The target is the copper chaperone PCu(A)C from Sphingomonas.

Target sequence: MKTRWMALMGAAIALTGCQNPPRVEDAWVRLPAVPGRPAAGYATVSGGSSTTALIGVTTSAAARSELHESMTGHGGMAAMRPLKELSFAQDKQVLLRPGGAHVMLFDVKPGLRPGATIPLTFRFDGWEDVTVDAKLVGAGDPAPK

Starting minibinder sequence: GSDDELEKLTKELKKEPSSYYKEVSESELKEFKKAYRKEIKEGNFSDELIDSFLIFFFGAPEQ

The predicted pose of the binder on its target:
Amino acid sequence: MKTRWMALMGAAIALTGCQNPPRVEDAWVRLPAVPGRPAAGYATVSGGSSTTALIGVTTSAAARSELHESMTGHGGMAAMRPLKELSFAQDKQVLLRPGGAHVMLFDVKPGLRPGATIPLTFRFDGWEDVTVDAKLVGAGDPAPK
Amino acid sequence: GSDDELEKLTKELKKEPSSYYKEVSESELKEFKKAYRKEIKEGNFSDELIDSFLIFFFGAPEQ
């Protein structure tokens, strides 16, 4: 009886329409080793209460951006390709990380330095944009902790 | 050593007829190797180094 009552109460709470938007955590950007080459953005992206897609990431600190996927460590084979979107199911997490999916940032502003931050705006299909501060690291630096 | 592995990857990327590859000058390659000098000397070809190298090649400026 207690377990059945708790299950019914849980279902009623779900039916009251809890809607959690997508979330972005631990955002960071690796600055290029050579001026004029792209920077790369990374983050932990969590889906919300429904299936959605990350369809873009922008920043005022770069002229253009694209989603890309790297494939590394496969028998000495390495490649990179553009993505139109990253889809994820309800409440699933996707990591944007070196060796996987990431954001290419083209023509970044001059004067960006490791230790500073820039805003990244993540666009999700069917949701309001999510803007977070991303920590900057230099080429050859470890990822921020 | 560790420079040989990066050189091999460079040769493989230059052989591929791909929209992802763009021409990289010798001076640009030297600057990249400076930034990753420690990892290259240690022979530590992590996903981070390889990913950064692919990004470097993909985004080369037009000449």

Nothing here is measured: every structure and every outcome is a computed prediction.

The first design, Y20->D/D47->S/F58->E/A60->Y, scores below the starting binder, which remains the running best. Two loop aromatics become acids: binder position 20 loses its contact with target P82, and position 58 now only grazes target M80. Neighbouring binder residues pick up M80, but trading rings for charges beside this nonpolar surface probably costs more.

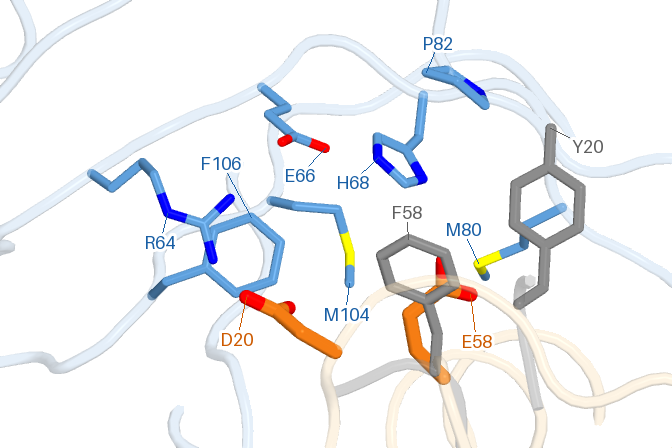
F58->E and Y20->D near target M80, P82 and M104, with old side chains gray, new ones orange and target residues blue. The close-ups each come from a single predicted structure, whose polar contacts are dashed; the description keeps to bonds found in a majority of the models.

L9->E/F32->P/Y36->F/F56->S is predicted to be very harmful. The binder can no longer be placed reliably, so only the old contacts offer clues. Binder F56 in helix 3 had rested against target V34 and R37, and binder Y36 had hydrogen-bonded to the backbone of target G140. Proline may also disrupt helix 2.

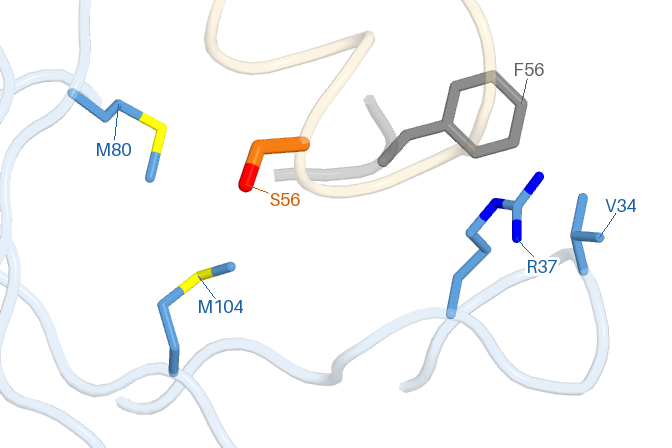
F56->S with target V34, R37, M80 and M104.

E28->R/Y36->G/L54->F/F57->V scores far below the running best and yields no dependable binding geometry. Arginine reverses the charge that paired binder E28 with target R37, while glycine removes the helix 2 ring covering target A139 and G140. Either could be damaging, as could the added bulk at binder position 54.

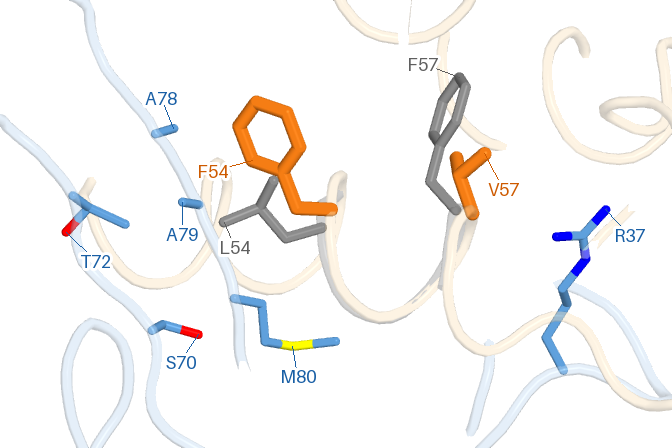
L54->F and F57->V, laid onto the earlier design's pose, near target R37, A78 and A79.

D51->E/L54->M is expected to enhance affinity and becomes the running best. Both edits lie in helix 3. Glutamate keeps the aspartate's hydrogen bonds to target Y42 and S70 and adds others to target H102 and the G99 backbone. Methionine extends the leucine's contact with target A78 and A79 to M80. Extra reach with similar chemistry plausibly explains the gain, though the two edits cannot be separated here.

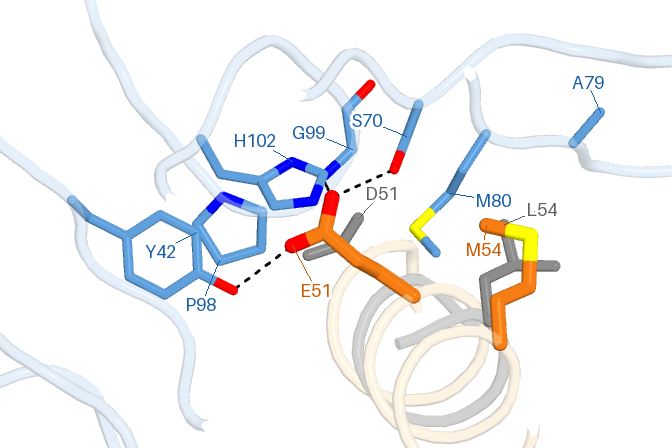
D51->E and L54->M among target Y42, S70, M80, G99 and H102.

With E28->V/F32->M/E51->F/F56->D, the design scores far below the running best, and the binder shifts on the target. Phenylalanine cannot supply the hydrogen bonds of binder E51, and valine gives up the salt bridge to target R37. Binder D56 forms its own bridge to that arginine, but sacrifices the ring's packing against target V34 and R37.

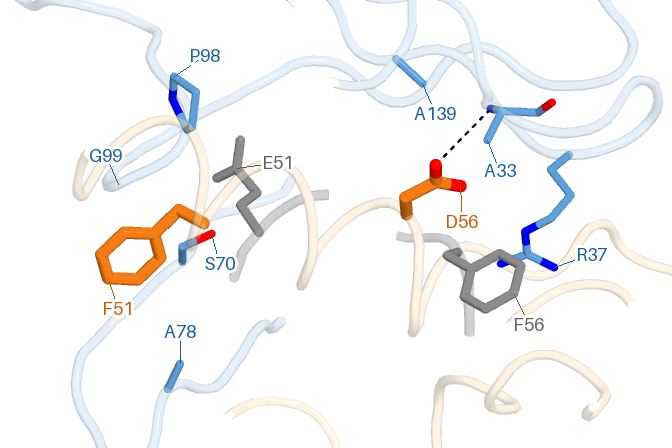
E51->F and F56->D with target R37, S70, P98 and G99.

V24->P/E39->Q/F58->S/P61->K is predicted to be helpful, and all four edits carry forward. Binder Q39 in helix 2 gains a hydrogen bond to the backbone of target G140, and the backbone of binder K22 now bonds to target R37, perhaps because the nearby proline steadies the loop. Binder positions 58 and 61 both lose packing, including against target F106, so the contacts explain the gain only partly.

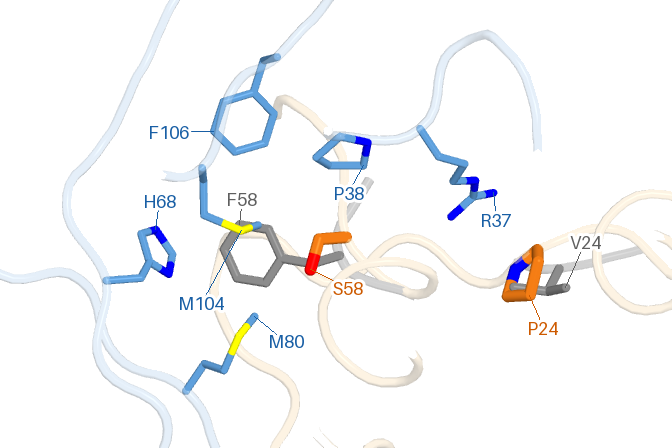
F58->S and V24->P near target R37, P38, M80 and F106.

K22->E/E31->K/A60->G scores about level with the running best and is not kept. Binder E22 adds a salt bridge to target R37, and the backbone of binder G60 bonds to target R64, yet there is no net benefit. Binder position 31 leans on target V34 with either charge.

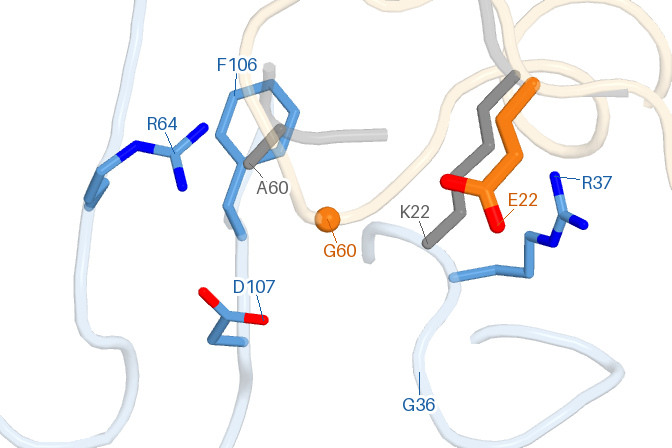
A60->G and K22->E beside target R37, R64 and F106.

K22->R/F56->L/F57->N is expected to reduce affinity. Binder R22 loses the backbone hydrogen bond to target R37 and brings a positive charge close to it. Binder L56 still reaches target V34 but no longer lies against target R37. Both changes suggest a poorer setting for that arginine.

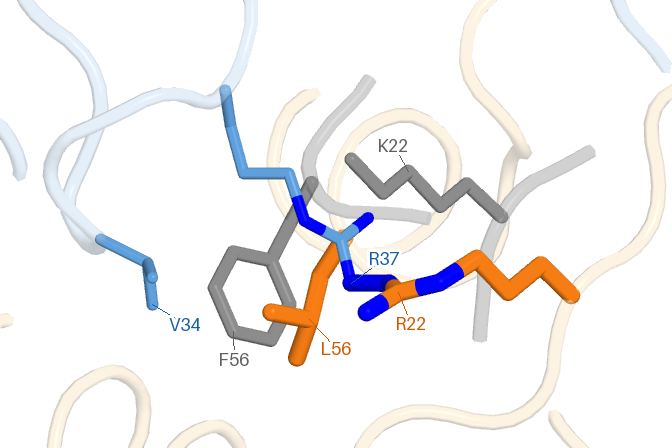
F56->L and K22->R with target V34 and R37.

The pair S19->Q/G59->K is predicted to be strongly harmful. Neither new loop residue makes a firm contact, yet the binder moves: its K22 exchanges a backbone bond with target R37 for a close approach of like charges, and its Y20 leaves target H68. Added positive charge may be poorly tolerated in this sequence, but the cause is uncertain.

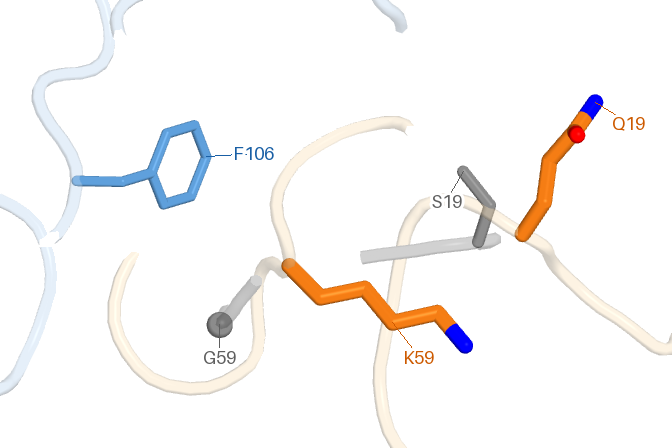
G59->K and S19->Q, shown with target F106.

Q39->E/D47->E/M54->K/K61->L scores below the running best. Binder position 39 loses its hydrogen bond to the backbone of target G140, consistent with glutamate lacking the amide's donor. Binder K54 bonds to the backbone of target A78 but brings a charge to a nonpolar patch. Binder E47 swaps a hydrogen bond with target T72 for a salt bridge with target R97, which does not rescue the design.

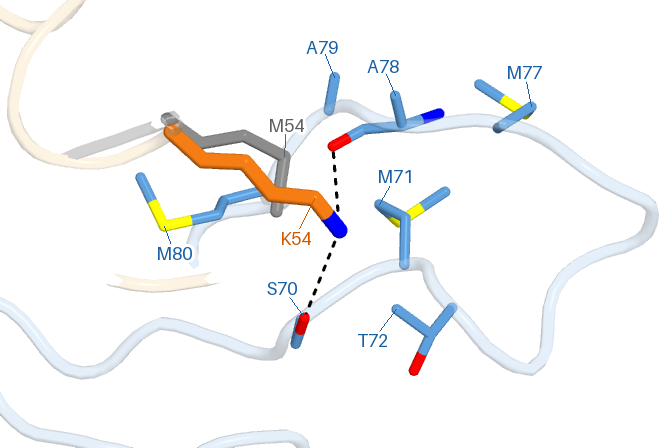
M54->K beside target A78, A79 and M80.

E23->N/A60->G is predicted to be harmful. Binder E23 had made a backbone hydrogen bond to target R37, whereas asparagine hardly meets it. Binder position 60 has only glancing contacts, and glycine there has already appeared in a neutral design, so the lost acid is the likelier cause.

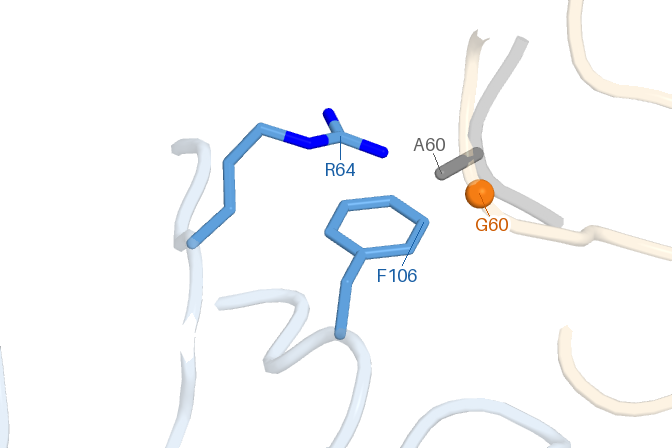
A60->G near target R64 and F106.

D4->E/K22->E/G59->K scores above the running best and replaces it. The contacts say little about why: binder E4 makes no lasting contact, binder E22 keeps the backbone bond to target R37, and binder K59 only skims the target. G59->K fared badly in a design that still had K22, so an acid at 22 may offset the added positive charge near target R37.

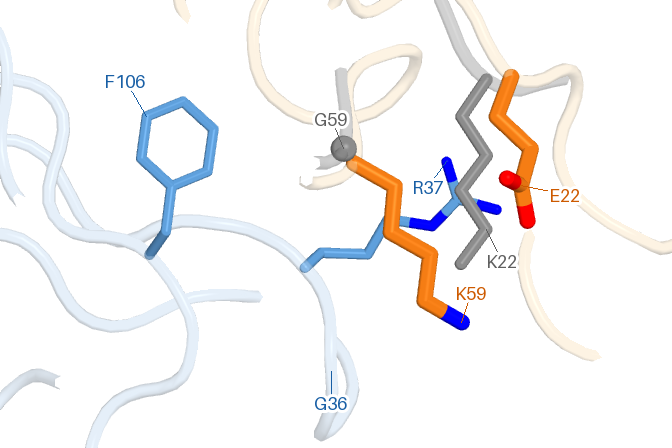
G59->K and K22->E with target G36, R37 and F106.

S19->Q/E62->N is expected to reduce affinity. Neither loop position grips the target before or after. However, binder Y20 loses its hydrogen bond to target E66 and its contact with target F106, touching target P82 instead. The damage may therefore be indirect, through rearrangement of the loop.

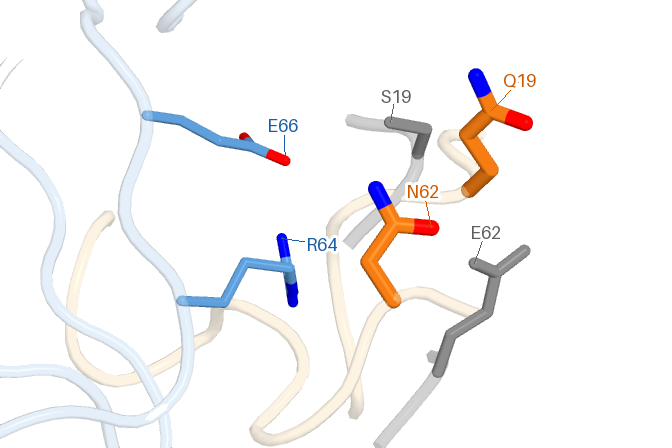
E62->N and S19->Q, shown with target R64 and E66.

The design with I50->H/I55->L/S58->L/K59->I scores far below the running best. In helix 3, binder position 50 moves from target T72 to A78, and binder position 55 loses target P38. Binder L58 packs against the target but lacks the serine's backbone bond to target R37. These losses may add up; greasier loop residues do not make up for them.

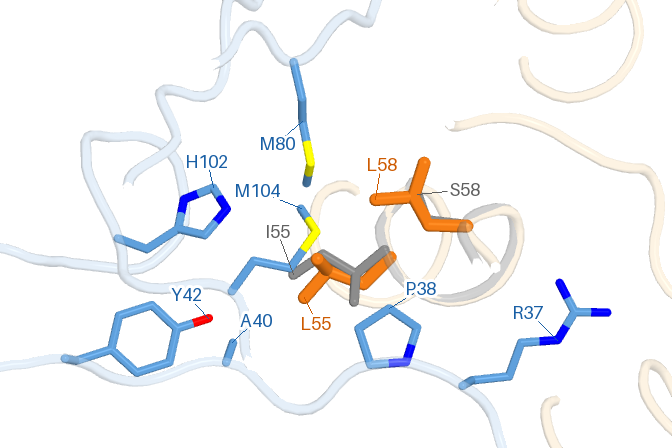
I55->L and S58->L among target R37, P38, M80 and M104.

Y20->L/A35->S/E51->D/I55->L is predicted to be harmful. Leucine cannot reproduce the hydrogen bonds from binder Y20 to target R64 and E66. The shorter binder D51 holds target S70 but loses the bonds to target Y42, H102 and G99. This supports the idea that reach matters at 51, without isolating it.

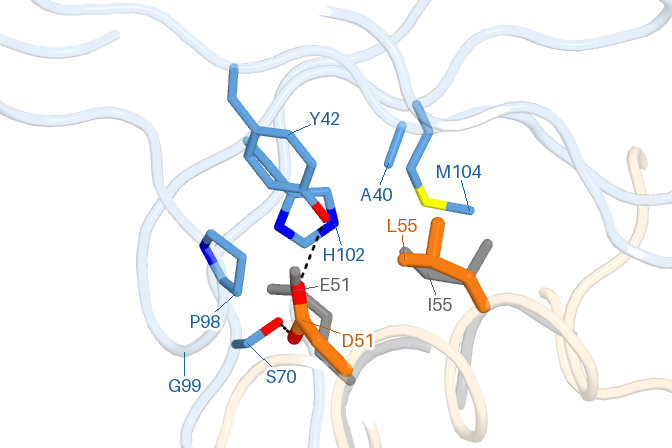
E51->D and I55->L near target A40, Y42, S70 and H102.

E31->Q/A35->S/Q39->N/E51->L is expected to reduce affinity sharply. Binder L51 fits against target Y42, M80, P98 and H102 but makes none of the glutamate's hydrogen bonds, probably leaving polar groups unsatisfied. Binder N39 also seems too short to bond to the backbone of target G140.

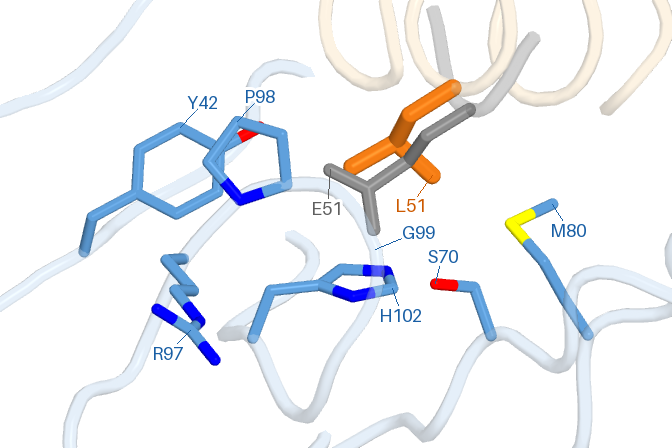
E51->L with target Y42, S70, P98 and H102.

S19->Q/E31->K/A60->G is predicted to be harmless, but offers no gain and is set aside. Binder K31 touches target V34 as glutamate did, presumably through the nonpolar stem they share. Binder G60 loosens the contact with target F106, and binder Q19 merely brushes target P82.

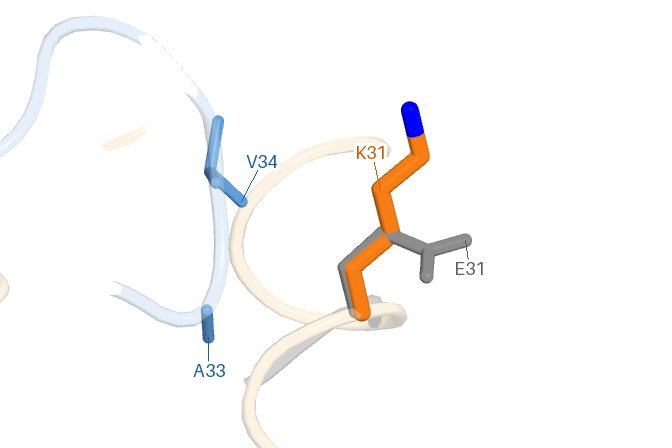
E31->K beside target A33 and V34.

S19->Q/A60->G scores about the same as the running best, which stays in place. Both positions make the same faint contacts as in the previous design. Since those two designs differ only by E31->K, the charge at binder position 31 appears to matter little.

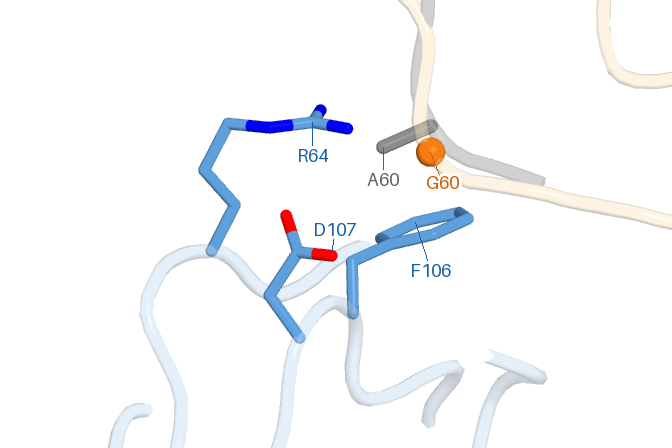
A60->G with target R64, F106 and D107.

S19->Q/E23->K/E31->K is predicted to be very harmful. The edits at 19 and 31 were tolerated alongside A60->G, so suspicion falls on E23->K. Binder position 23 only grazes target R37 before and after, but charge repulsion needs no close contact. Binder Y20 also comes away from target E66 and H68, suggesting a disturbed loop.

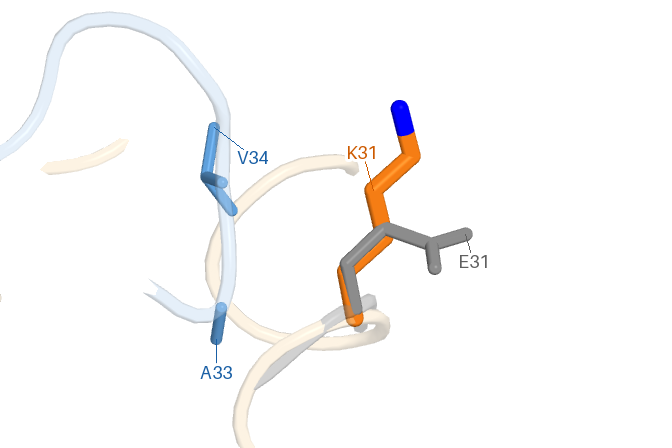
E31->K near target A33 and V34.

The overall best is the design produced by D4->E/K22->E/G59->K, which also inherits D51->E/L54->M and V24->P/E39->Q/F58->S/P61->K. It scores far above the start, and its interface is predicted with confidence.

Final sequence: GSDEELEKLTKELKKEPSSYYEEPSESELKEFKKAYRKQIKEGNFSDELIESFMIFFSKAKEQ

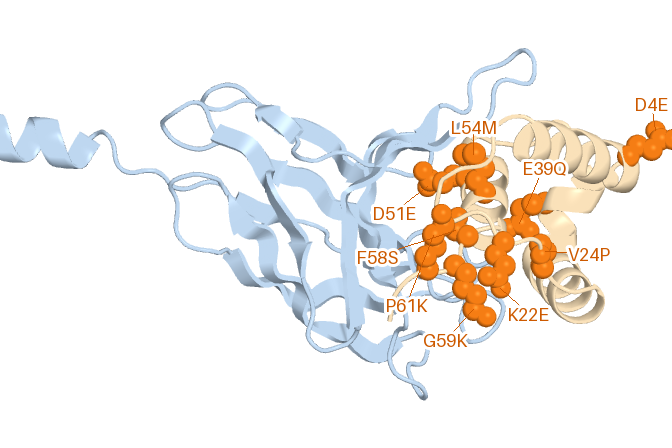
The whole final complex, with the target pale blue, the binder pale orange and side chains that differ from the start as orange spheres.

The predictions favor a binder whose helix 3 combines a polar anchor with nonpolar packing. Glutamate at binder position 51 reaches target Y42, S70, H102 and the G99 backbone; designs with aspartate, leucine or phenylalanine there all score lower, though each has other differences. Beside it, binder M54 and I55 cover the nonpolar surface around target A78, M80 and M104, while an aromatic ring at binder position 56 lies against target V34 and R37.

Around target R37, the predictions favor acids at binder positions 22, 23 and 28, together with backbone hydrogen bonds from positions 22, 56 and 58. Farther out, they favor binder Y36 against target A139 and G140, the long amide of binder Q39 bonding to that glycine's backbone, and binder Y20 offering both ring and hydroxyl to the patch around target R64, E66 and F106. Binder position 31 accepts either charge. The changes to avoid, by these predictions, are positive charges at binder positions 22, 23 and 28, proline or glycine within helix 2, lysine at 54, and nonpolar replacements for side chains that make hydrogen bonds.